Designing a minibinder for a globin domain from Eisenibacter elegans

The surface this binder covers is mostly helical, a patch of aromatic and aliphatic side chains mixed with polar and charged ones. It belongs to a globin domain-containing protein from Eisenibacter elegans, and the 68-residue minibinder lies across it using its second and third helices. All the structures here, and every gain, loss or tie, are computed estimates rather than measurements.

Target sequence: MDNTILNADEKELIKNSWATLVAKSQQIGLHFYTQLFEQHPEFQPLFKDNTQEQARKLSYIITLVVTKLDKLEHIGEEVKYLGKRHINYQVRPEYFDPFLALLLQSIKEVYPEYWSDELNNAWSKVLHNVGEAMKKVLAGA

Starting binder: PRFTEEERRAILEEFPPDTRDFARRAIRALEREFEKAGGEASPEEIARVRRILRDQERGLREFARELN

Predicted structure:
Amino acid sequence: MDNTILNADEKELIKNSWATLVAKSQQIGLHFYTQLFEQHPEFQPLFKDNTQEQARKLSYIITLVVTKLDKLEHIGEEVKYLGKRHINYQVRPEYFDPFLALLLQSIKEVYPEYWSDELNNAWSKVLHNVGEAMKKVLAGA
Amino acid sequence: PRFTEEERRAILEEFPPDTRDFARRAIRALEREFEKAGGEASPEEIARVRRILRDQERGLREFARELN
């Protein structure tokens, strides 16, 4: 199954939903990193910035991905470059799936009345694309 | 009745052309949140919107430098 391709309706859902969610992006990021470090304390040494700074950087990455949706098959090159500059080399490929699953859940939990099955599917595809690109960065390191 | 045309244009001009679609959608989304709250955008709310979007634009600009 090719779960990496977003159709035009899914791209619109992502663009519109992030436009709404960006006002809550700091709240989303703070919630996410709090939960991440509670569930995976072993991840905490991988991050050098305080949680507020990490939440801001996370929002910039999400915004970048959203602005590049029409070139999503090419986003791997940009993610690969950012990964090489910003991924701690102690990160293992198997960390990305739980990381991205928790991110999706954190977005949903901050604004649950906005969330739908269609949004969940579209965001899952976007995050899957990003995760696969990051895993390739680690494999090529 | 939310942002004037001049206010929208001023915000959008801060964004590079290839990111203005995101900014336009964000302004519209924030206007809808004001409507749900039952009010018009105050100067304080407009300033908050500008800060959120300016912060995003700054972050995107930092990533663009790193990609080059």
């Amino acid at each position: 199954m090719d779960n990496t391709i977003l159709n035009a309706d899914e791209k619109e859902l992502i663009k519109n939903s992030w436009a709404t969610l960006v006002a809550k992006s700091q709240q989303i990021g703070l919630h996410f990193y709090t939960q991440l470090f509670e569930q995976h304390p072993e991840f905490q040494p991988l991050f050098k910035d305080n949680t507020q700074e990490q939440a801001r950087k996370l929002s910039y990455i999400i915004t970048l991905v959203v602005t590049k949706l029409d070139k999503l098959e090419h986003i791997g090159e940009e993610v690969k470059y950012l990964g090489k500059r910003h991924i701690n080399y102690q990160v293992r490929p198997e960390y990305f799936d739980p990381f991205l699953a928790l991110l999706l859940q954190s977005i949903k939990e901050v604004y649950p009345e906005y969330w739908s099955d269609e949004l969940n599917n579209a965001w899952s595809k976007v995050l899957h694309n990003v995760g696969e690109a990051m895993k390739k960065v680690l494999a090529g390191a | 009745p939310r942002f004037t045309e001049e206010e929208r244009r001023a915000i959008l001009e801060e964004f590079p052309p290839d990111t203005r679609d995101f900014a336009r959608r964000a302004i519209r989304a924030l206007e809808r949140e004001f409507e749900k709250a039952g009010g018009e955008a105050s100067p304080e709310e407009i300033a908050r919107v500008r800060r959120i979007l300016r912060d995003q634009e700054r972050g995107l600009r930092e990533f663009a430098r790193e990609l080059n």

At the start, binder helix 2 sets Phe22 against the target's Trp18, Val22, Thr63 and Thr67. Binder helix 3 runs past the target's Tyr60 and Leu64 toward Tyr81 and Leu82. Each candidate below applies one or more swaps to the best design so far, and swaps are always in the binder.

1. Ile27→Met, Val49→Ala, Phe63→Leu and Ala64→Arg: predicted binding improves over the starting design. Only position 63 is in regular contact with the target. Leucine keeps the phenylalanine's contacts with target Tyr60, Ile61 and Leu82 and adds Leu64, while binder Phe22 loses target Thr67. A branched side chain may fit this hydrophobic patch better than a flat ring, but the credit belongs to the group. All four swaps carry forward.

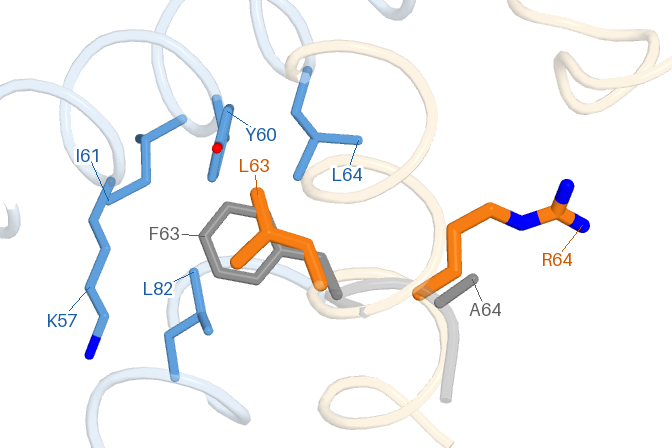
Phe63→Leu and Ala64→Arg near target Tyr60, Ile61, Leu64 and Leu82, with old side chains in gray, new ones in orange and target residues in blue. Dashes in these pictures mark polar contacts in a single prediction; the text follows the consensus of the predictions, so the two can differ.

2. Here's the takeaway for Ala26→Glu: modelled binding deteriorates. The alanine rests on target Ala19, whereas glutamate meets Val22 instead. Binder Phe22 picks up contacts, but binder Ile52 loses target Val22 and binder Arg48 loses a hydrogen bond to the backbone of target Ala23. A long, charged side chain probably sits poorly in this close, nonpolar spot. Ala26 stays.

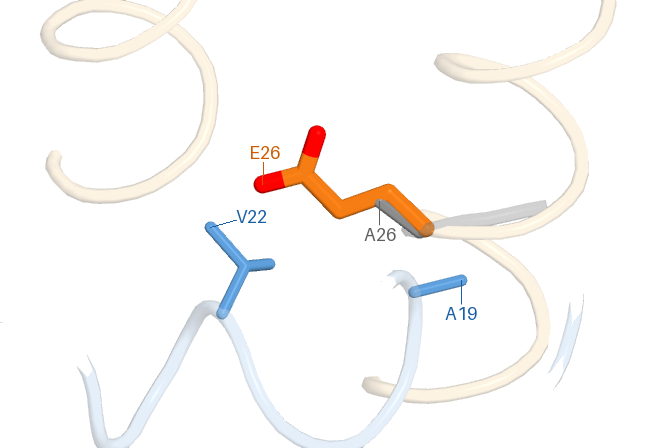
Ala26→Glu beside target Ala19 and Val22.

3. For Leu30→Phe, the predicted change in binding is an increase. Leucine only grazes target Ala23, while phenylalanine settles against it. An alanine leaves room above the helix surface, and the larger ring plausibly fills that space. Since this swap comes alone, it earns the credit, and Phe30 joins the best design so far.

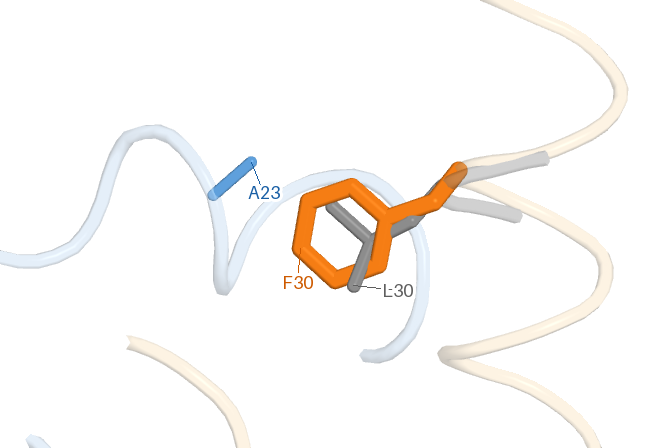
Leu30→Phe next to target Ala23.

4. Glu66→Ala: predicted binding holds steady against the best design so far. A backbone hydrogen bond with target Tyr81 disappears, leaving only a faint contact with Arg85. That bond apparently adds little here. A tie doesn't displace the best design so far, so Glu66 remains.

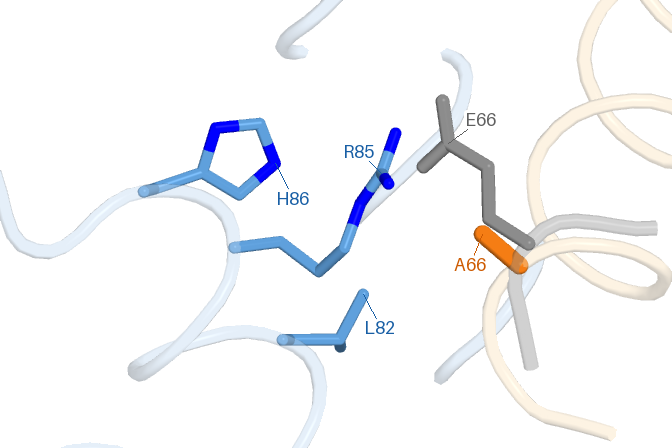
Glu66→Ala near target Leu82, Arg85 and His86.

5. The takeaway for Ala29→Trp with Leu60→Tyr is that computed binding deteriorates sharply. Position 29 moves from target Ala19 and Thr20 to Thr20 and Ala23, while Tyr60 in the binder meets the same target Thr63 and Leu64 that leucine does. The contacts alone don't explain so large a loss. Either bulky ring could be crowding the interface, and neither is kept.

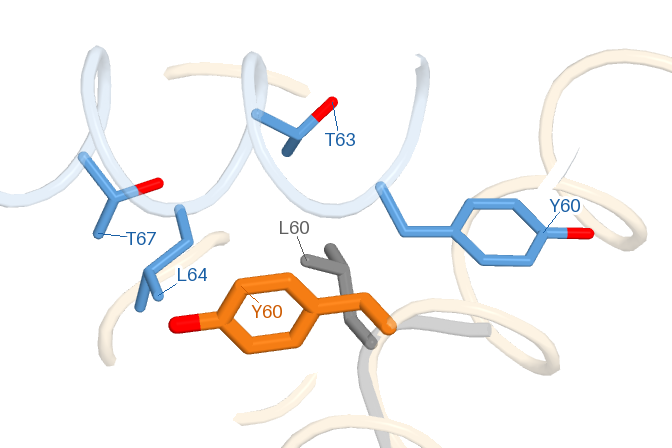
Leu60→Tyr among target Tyr60, Thr63, Leu64 and Thr67.

6. With Asp21→Glu, the expected change in binding is essentially none. Aspartate just brushes target Lys15, and glutamate makes no lasting contact. Opposite charges can attract, but this pair seems too loosely associated for the extra length to matter. Asp21 stays.

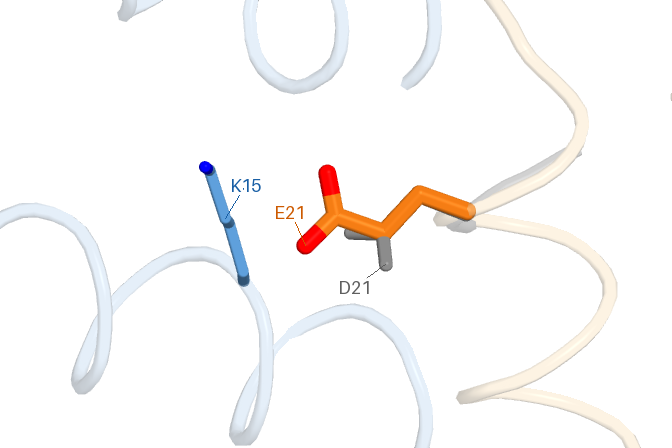
Asp21→Glu near target Lys15.

7. Glu45→Asp and Glu66→Ala: modelled binding stays level with the best design so far. Position 45 is clear of the target with either acid. Ala66 again gives up the backbone hydrogen bond with target Tyr81 and lies loosely by Arg85, echoing candidate 4. Neither swap is adopted.

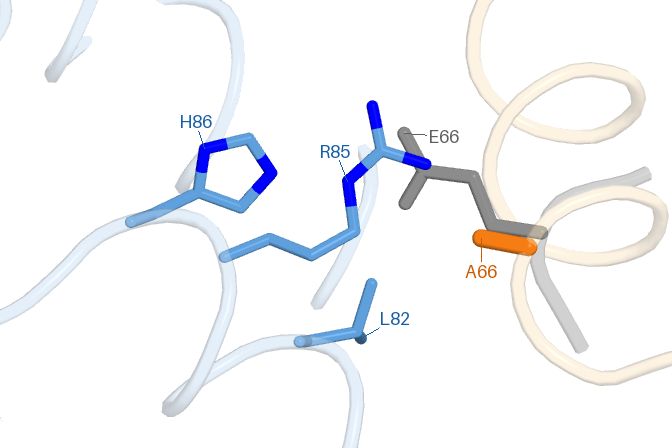
Glu66→Ala alongside target Leu82, Arg85 and His86.

8. Here's how Phe22→Tyr, Arg32→Asp, Glu66→Asp and Leu67→Lys come out: predicted binding deteriorates. Tyr22 keeps target Trp18 and Thr63 but loses Val22. Lys67 contacts and hydrogen-bonds with target Tyr81, but gives up leucine's contacts with Glu78 and Leu82. Asp32 loses a light touch on target Thr20, and Asp66 hardly reaches Tyr81. Elsewhere, binder Ile52 and Gln56 lose target Ala23 and Tyr60, respectively. Adding polarity at two hydrophobic positions is a plausible cause, though no swap is isolated. The set is dropped.

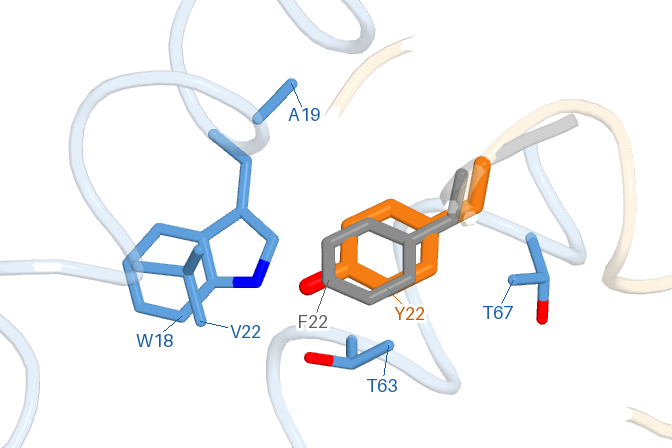
Phe22→Tyr with target Trp18, Ala19, Val22, Thr63 and Thr67.

9. For Phe34→Trp with Arg48→Phe, the computed change in binding is an increase. Arg48 has no dependable contact in the best design so far, whereas Phe48 lies against target Ala23, as binder Phe30 does. Position 34 stays off the target. Binder Glu33 also gains a hydrogen bond to target Tyr111, and binder Glu66 comes against target Arg85. More nonpolar cover for Ala23 is a reasonable explanation, but Trp34 could help indirectly. Both swaps carry forward.

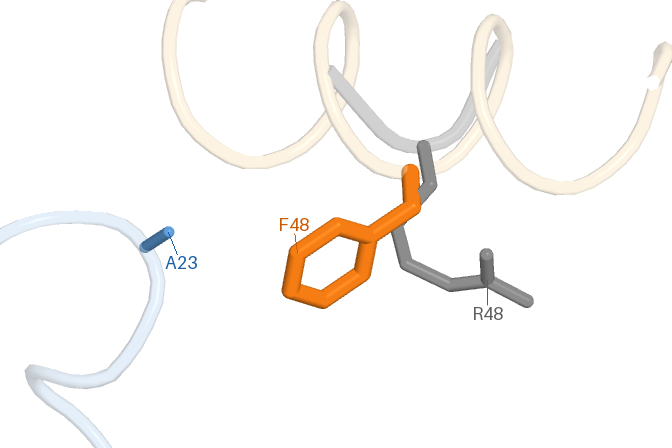
Arg48→Phe beside target Ala23.

10. Leu60→Ile: predicted binding holds steady against the best design so far. Isoleucine keeps the contacts with target Thr63 and Leu64, although binder Glu66 loses its packing against target Arg85. This site seems to accept a different branching pattern when size and hydrophobicity are preserved. Leu60 is retained.

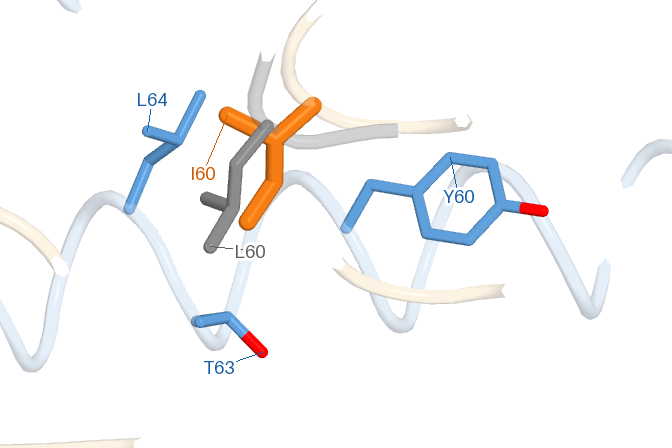
Leu60→Ile near target Tyr60, Thr63 and Leu64.

11. The takeaway for Asp55→Trp is that modelled binding holds steady. Aspartate only skims target Tyr60, while tryptophan leans on target Arg56. Meanwhile, binder Glu33 loses its hydrogen bond to target Tyr111. Rings often pair well with arginine, but this new contact brings no net benefit, so Asp55 stays.

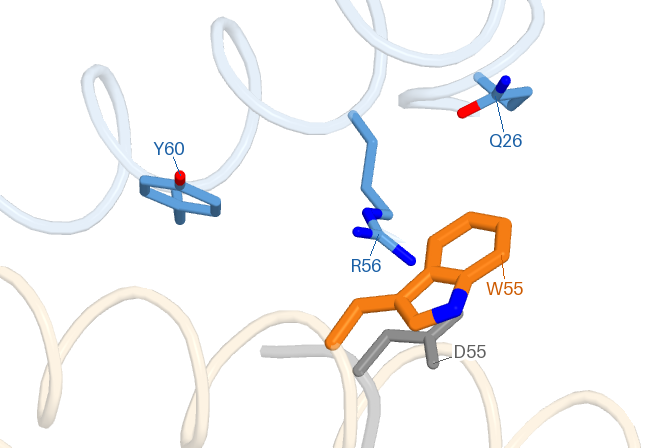
Asp55→Trp with target Gln26, Arg56 and Tyr60.

12. With Leu60→Trp, the predicted change in binding is a large decrease. Leucine touches both Thr63 and Leu64 on the target, and tryptophan keeps only Leu64. Given that isoleucine is tolerated, the likely problem is a ring too big for the space between the helices. That also makes the tyrosine in candidate 5 suspect, without clearing Trp29. Leu60 stays.

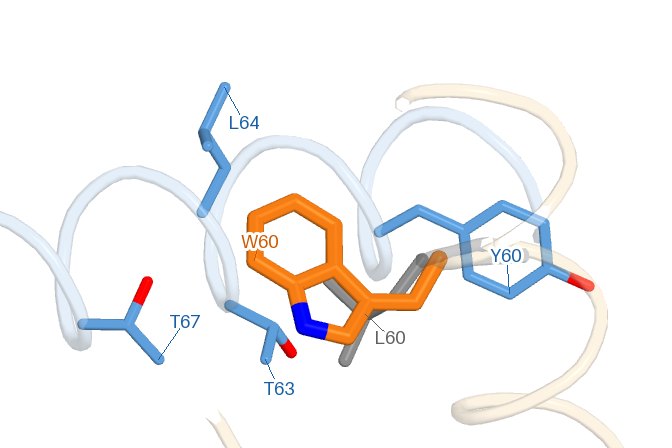
Leu60→Trp among target Tyr60, Thr63, Leu64 and Thr67.

13. Glu66→Tyr: computed binding is about equal to that of the best design so far. By now the glutamate has a salt bridge to target Arg85, packing against Leu82 and Arg85, and the backbone hydrogen bond with Tyr81. Tyrosine lies against all of these residues but drops the polar links, and binder Leu67 loses target Leu82. The salt bridge appears replaceable, though Glu66 is kept.

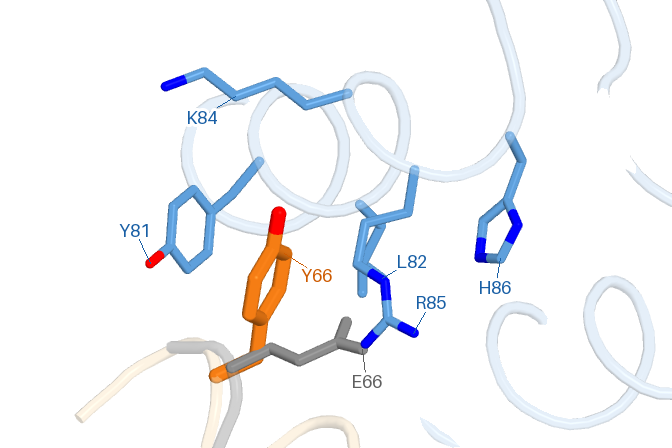
Glu66→Tyr near target Tyr81, Leu82, Lys84, Arg85 and His86.

14. Here's the takeaway for Phe30→Tyr, Asp55→Ser, Gln56→Leu and Glu66→Asp: predicted binding deteriorates badly. Tyr30 still covers target Ala23, Ser55 gains a hydrogen bond to target Tyr60, and Asp66 makes only glancing contacts. Leu56 touches target Val22 and Thr63, but loses glutamine's hydrogen bonds to Ser59 and Thr63 and its contact with Tyr60. Helix 2 contacts shift too, including loss of the bond from binder Glu33 to target Tyr111. Leaving two target hydroxyls without their glutamine partner is a likely cost, though the swaps can't be separated. None is kept.

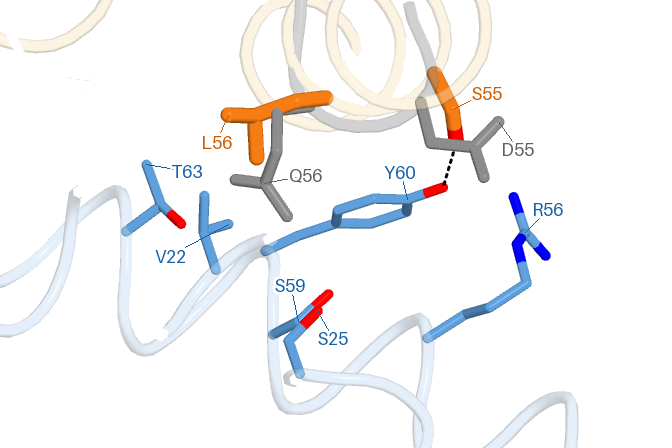
Gln56→Leu and Asp55→Ser with target Val22, Ser25, Arg56, Ser59, Tyr60 and Thr63.

15. For Asp18→Glu, Ala26→Val, Glu45→Asp and Glu66→Ala, the expected change in binding is about nil. Position 18 still just brushes target Thr67, and position 45 stays clear. Val26 keeps target Ala19 and adds Val22, while Ala66 trades glutamate's contacts for a backbone hydrogen bond with target Arg85. Binder Phe22 gains target Thr67 and binder Asp55 engages target Tyr60, but binder Phe48 loses target Ala23. A compact nonpolar residue seems acceptable at 26, at least in this company. The best design so far is unchanged.

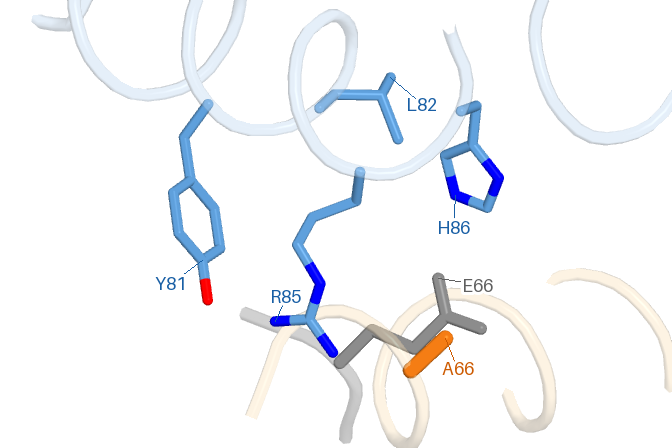
Glu66→Ala with target Tyr81, Leu82, Arg85 and His86.

16. Glu66→Val: modelled binding holds steady against the best design so far. Valine keeps only the contact with target Leu82, giving up the links to Tyr81 and Arg85. With alanine, tyrosine and valine all tying, position 66 looks like a permissive edge site, where water may compete with any salt bridge. Glu66 stays.

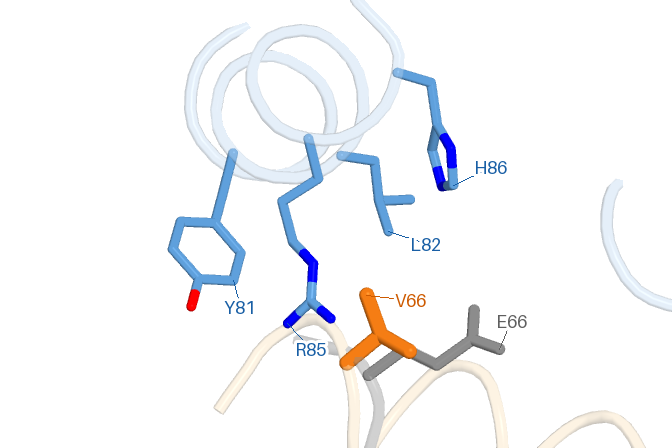
Glu66→Val beside target Tyr81, Leu82, Arg85 and His86.

17. The takeaway for Ala26→Leu, Ile52→Val, Gly59→Val and Leu67→Phe is that predicted binding deteriorates steeply. Leu26 leaves target Ala19 for Val22, just as glutamate does in candidate 2, and the shorter Val52 scarcely reaches target Val22. Val59 presses on target Tyr60, which glycine only grazes, and Phe67 keeps target Glu78 but exchanges Leu82 for Tyr81. Binder Phe22, Glu33 and Gln56 lose target Val22, Tyr111 and Tyr60, respectively, although binder Gln56 and Leu60 gain threonine contacts. Extra bulk at 26 and 59 may shift the helices, but the cause isn't isolated. All four are discarded.

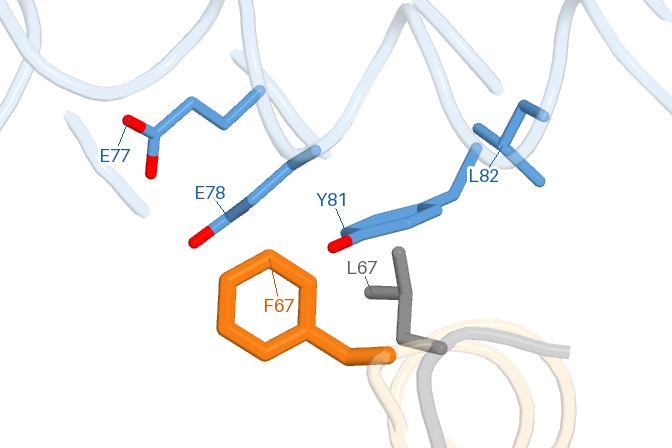
Leu67→Phe near target Glu77, Glu78, Tyr81 and Leu82.

18. With Phe22→Tyr and Leu63→Val, the computed change in binding is a decrease. Tyr22 gains target Ala19 but again loses Val22. Val63 keeps only target Tyr60, letting go of Ile61, Leu64 and Leu82. Binder Leu67 also loses target Leu82, while binder Glu66 gains packing with target Tyr81. Valine looks too short to span the patch, and tyrosine's hydroxyl may be unwelcome too, so either could be responsible. Neither is adopted.

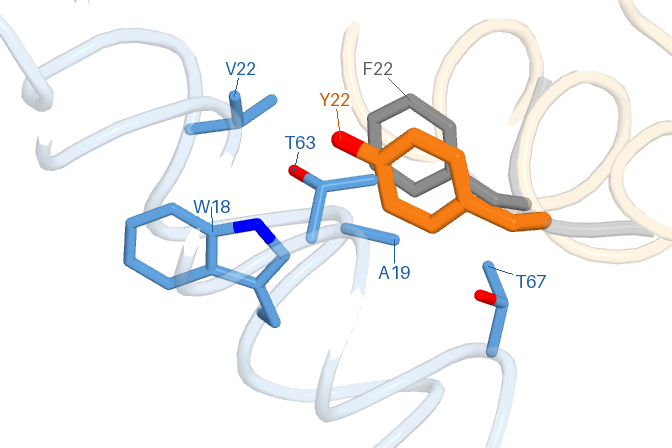
Phe22→Tyr among target Trp18, Ala19, Val22, Thr63 and Thr67.

The best design overall is candidate 9, which carries Ile27→Met, Leu30→Phe, Phe34→Trp, Arg48→Phe, Val49→Ala, Phe63→Leu and Ala64→Arg. Its predicted binding is far better than the starting design's, and its interface is modelled with confidence.

Final binder: PRFTEEERRAILEEFPPDTRDFARRAMRAFEREWEKAGGEASPEEIAFARRILRDQERGLRELRRELN

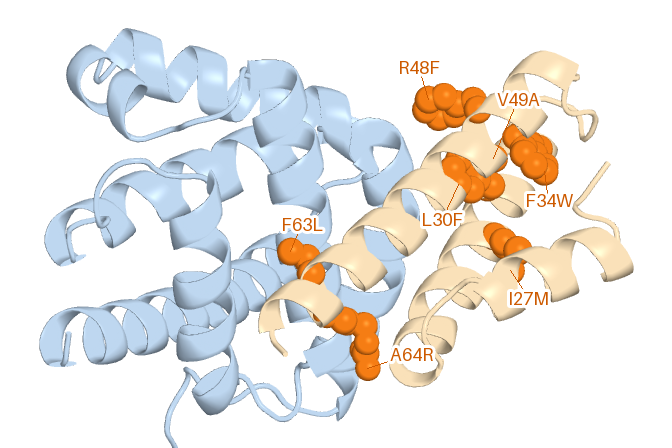
The whole final complex, with the target in pale blue, the binder in pale orange and side chains that differ from the start as orange spheres.

So what does this target want? The predictions favor well-fitted nonpolar side chains along both binder helices. On helix 2, that means Phe22 against target Trp18, Val22 and Thr63, a small residue at 26 against target Ala19, and Phe30 over target Ala23. Phe30 is the only gain traced to a single swap. On helix 3, they favor Phe48 at the same alanine, Ile52 at target Val22, leucine or isoleucine at 60 against target Thr63 and Leu64, and Leu63 and Leu67 around target Leu82. The evidence for 22, 48, 52, 63 and 67 comes only from grouped swaps.

Among the polar contacts, the predictions favor keeping binder Gln56 for target Ser59 and Thr63, again on grouped evidence. Binder Arg25 pairs with target Glu12 and Asn16, and binder Glu33 with target Tyr111, but neither is ever swapped, so their value is untested. Positions 55 and 66 accept quite different side chains without a predicted gain, although Asp66 appears only in losing groups.

The clearest things to avoid are tryptophan at 60 and glutamate at 26, each of which lowers predicted binding by itself. The grouped results also argue for caution with tyrosine at 22 or 60, leucine at 26, extra bulk at 29 or 59, shorter side chains at 52 or 63, and lysine or phenylalanine at 67.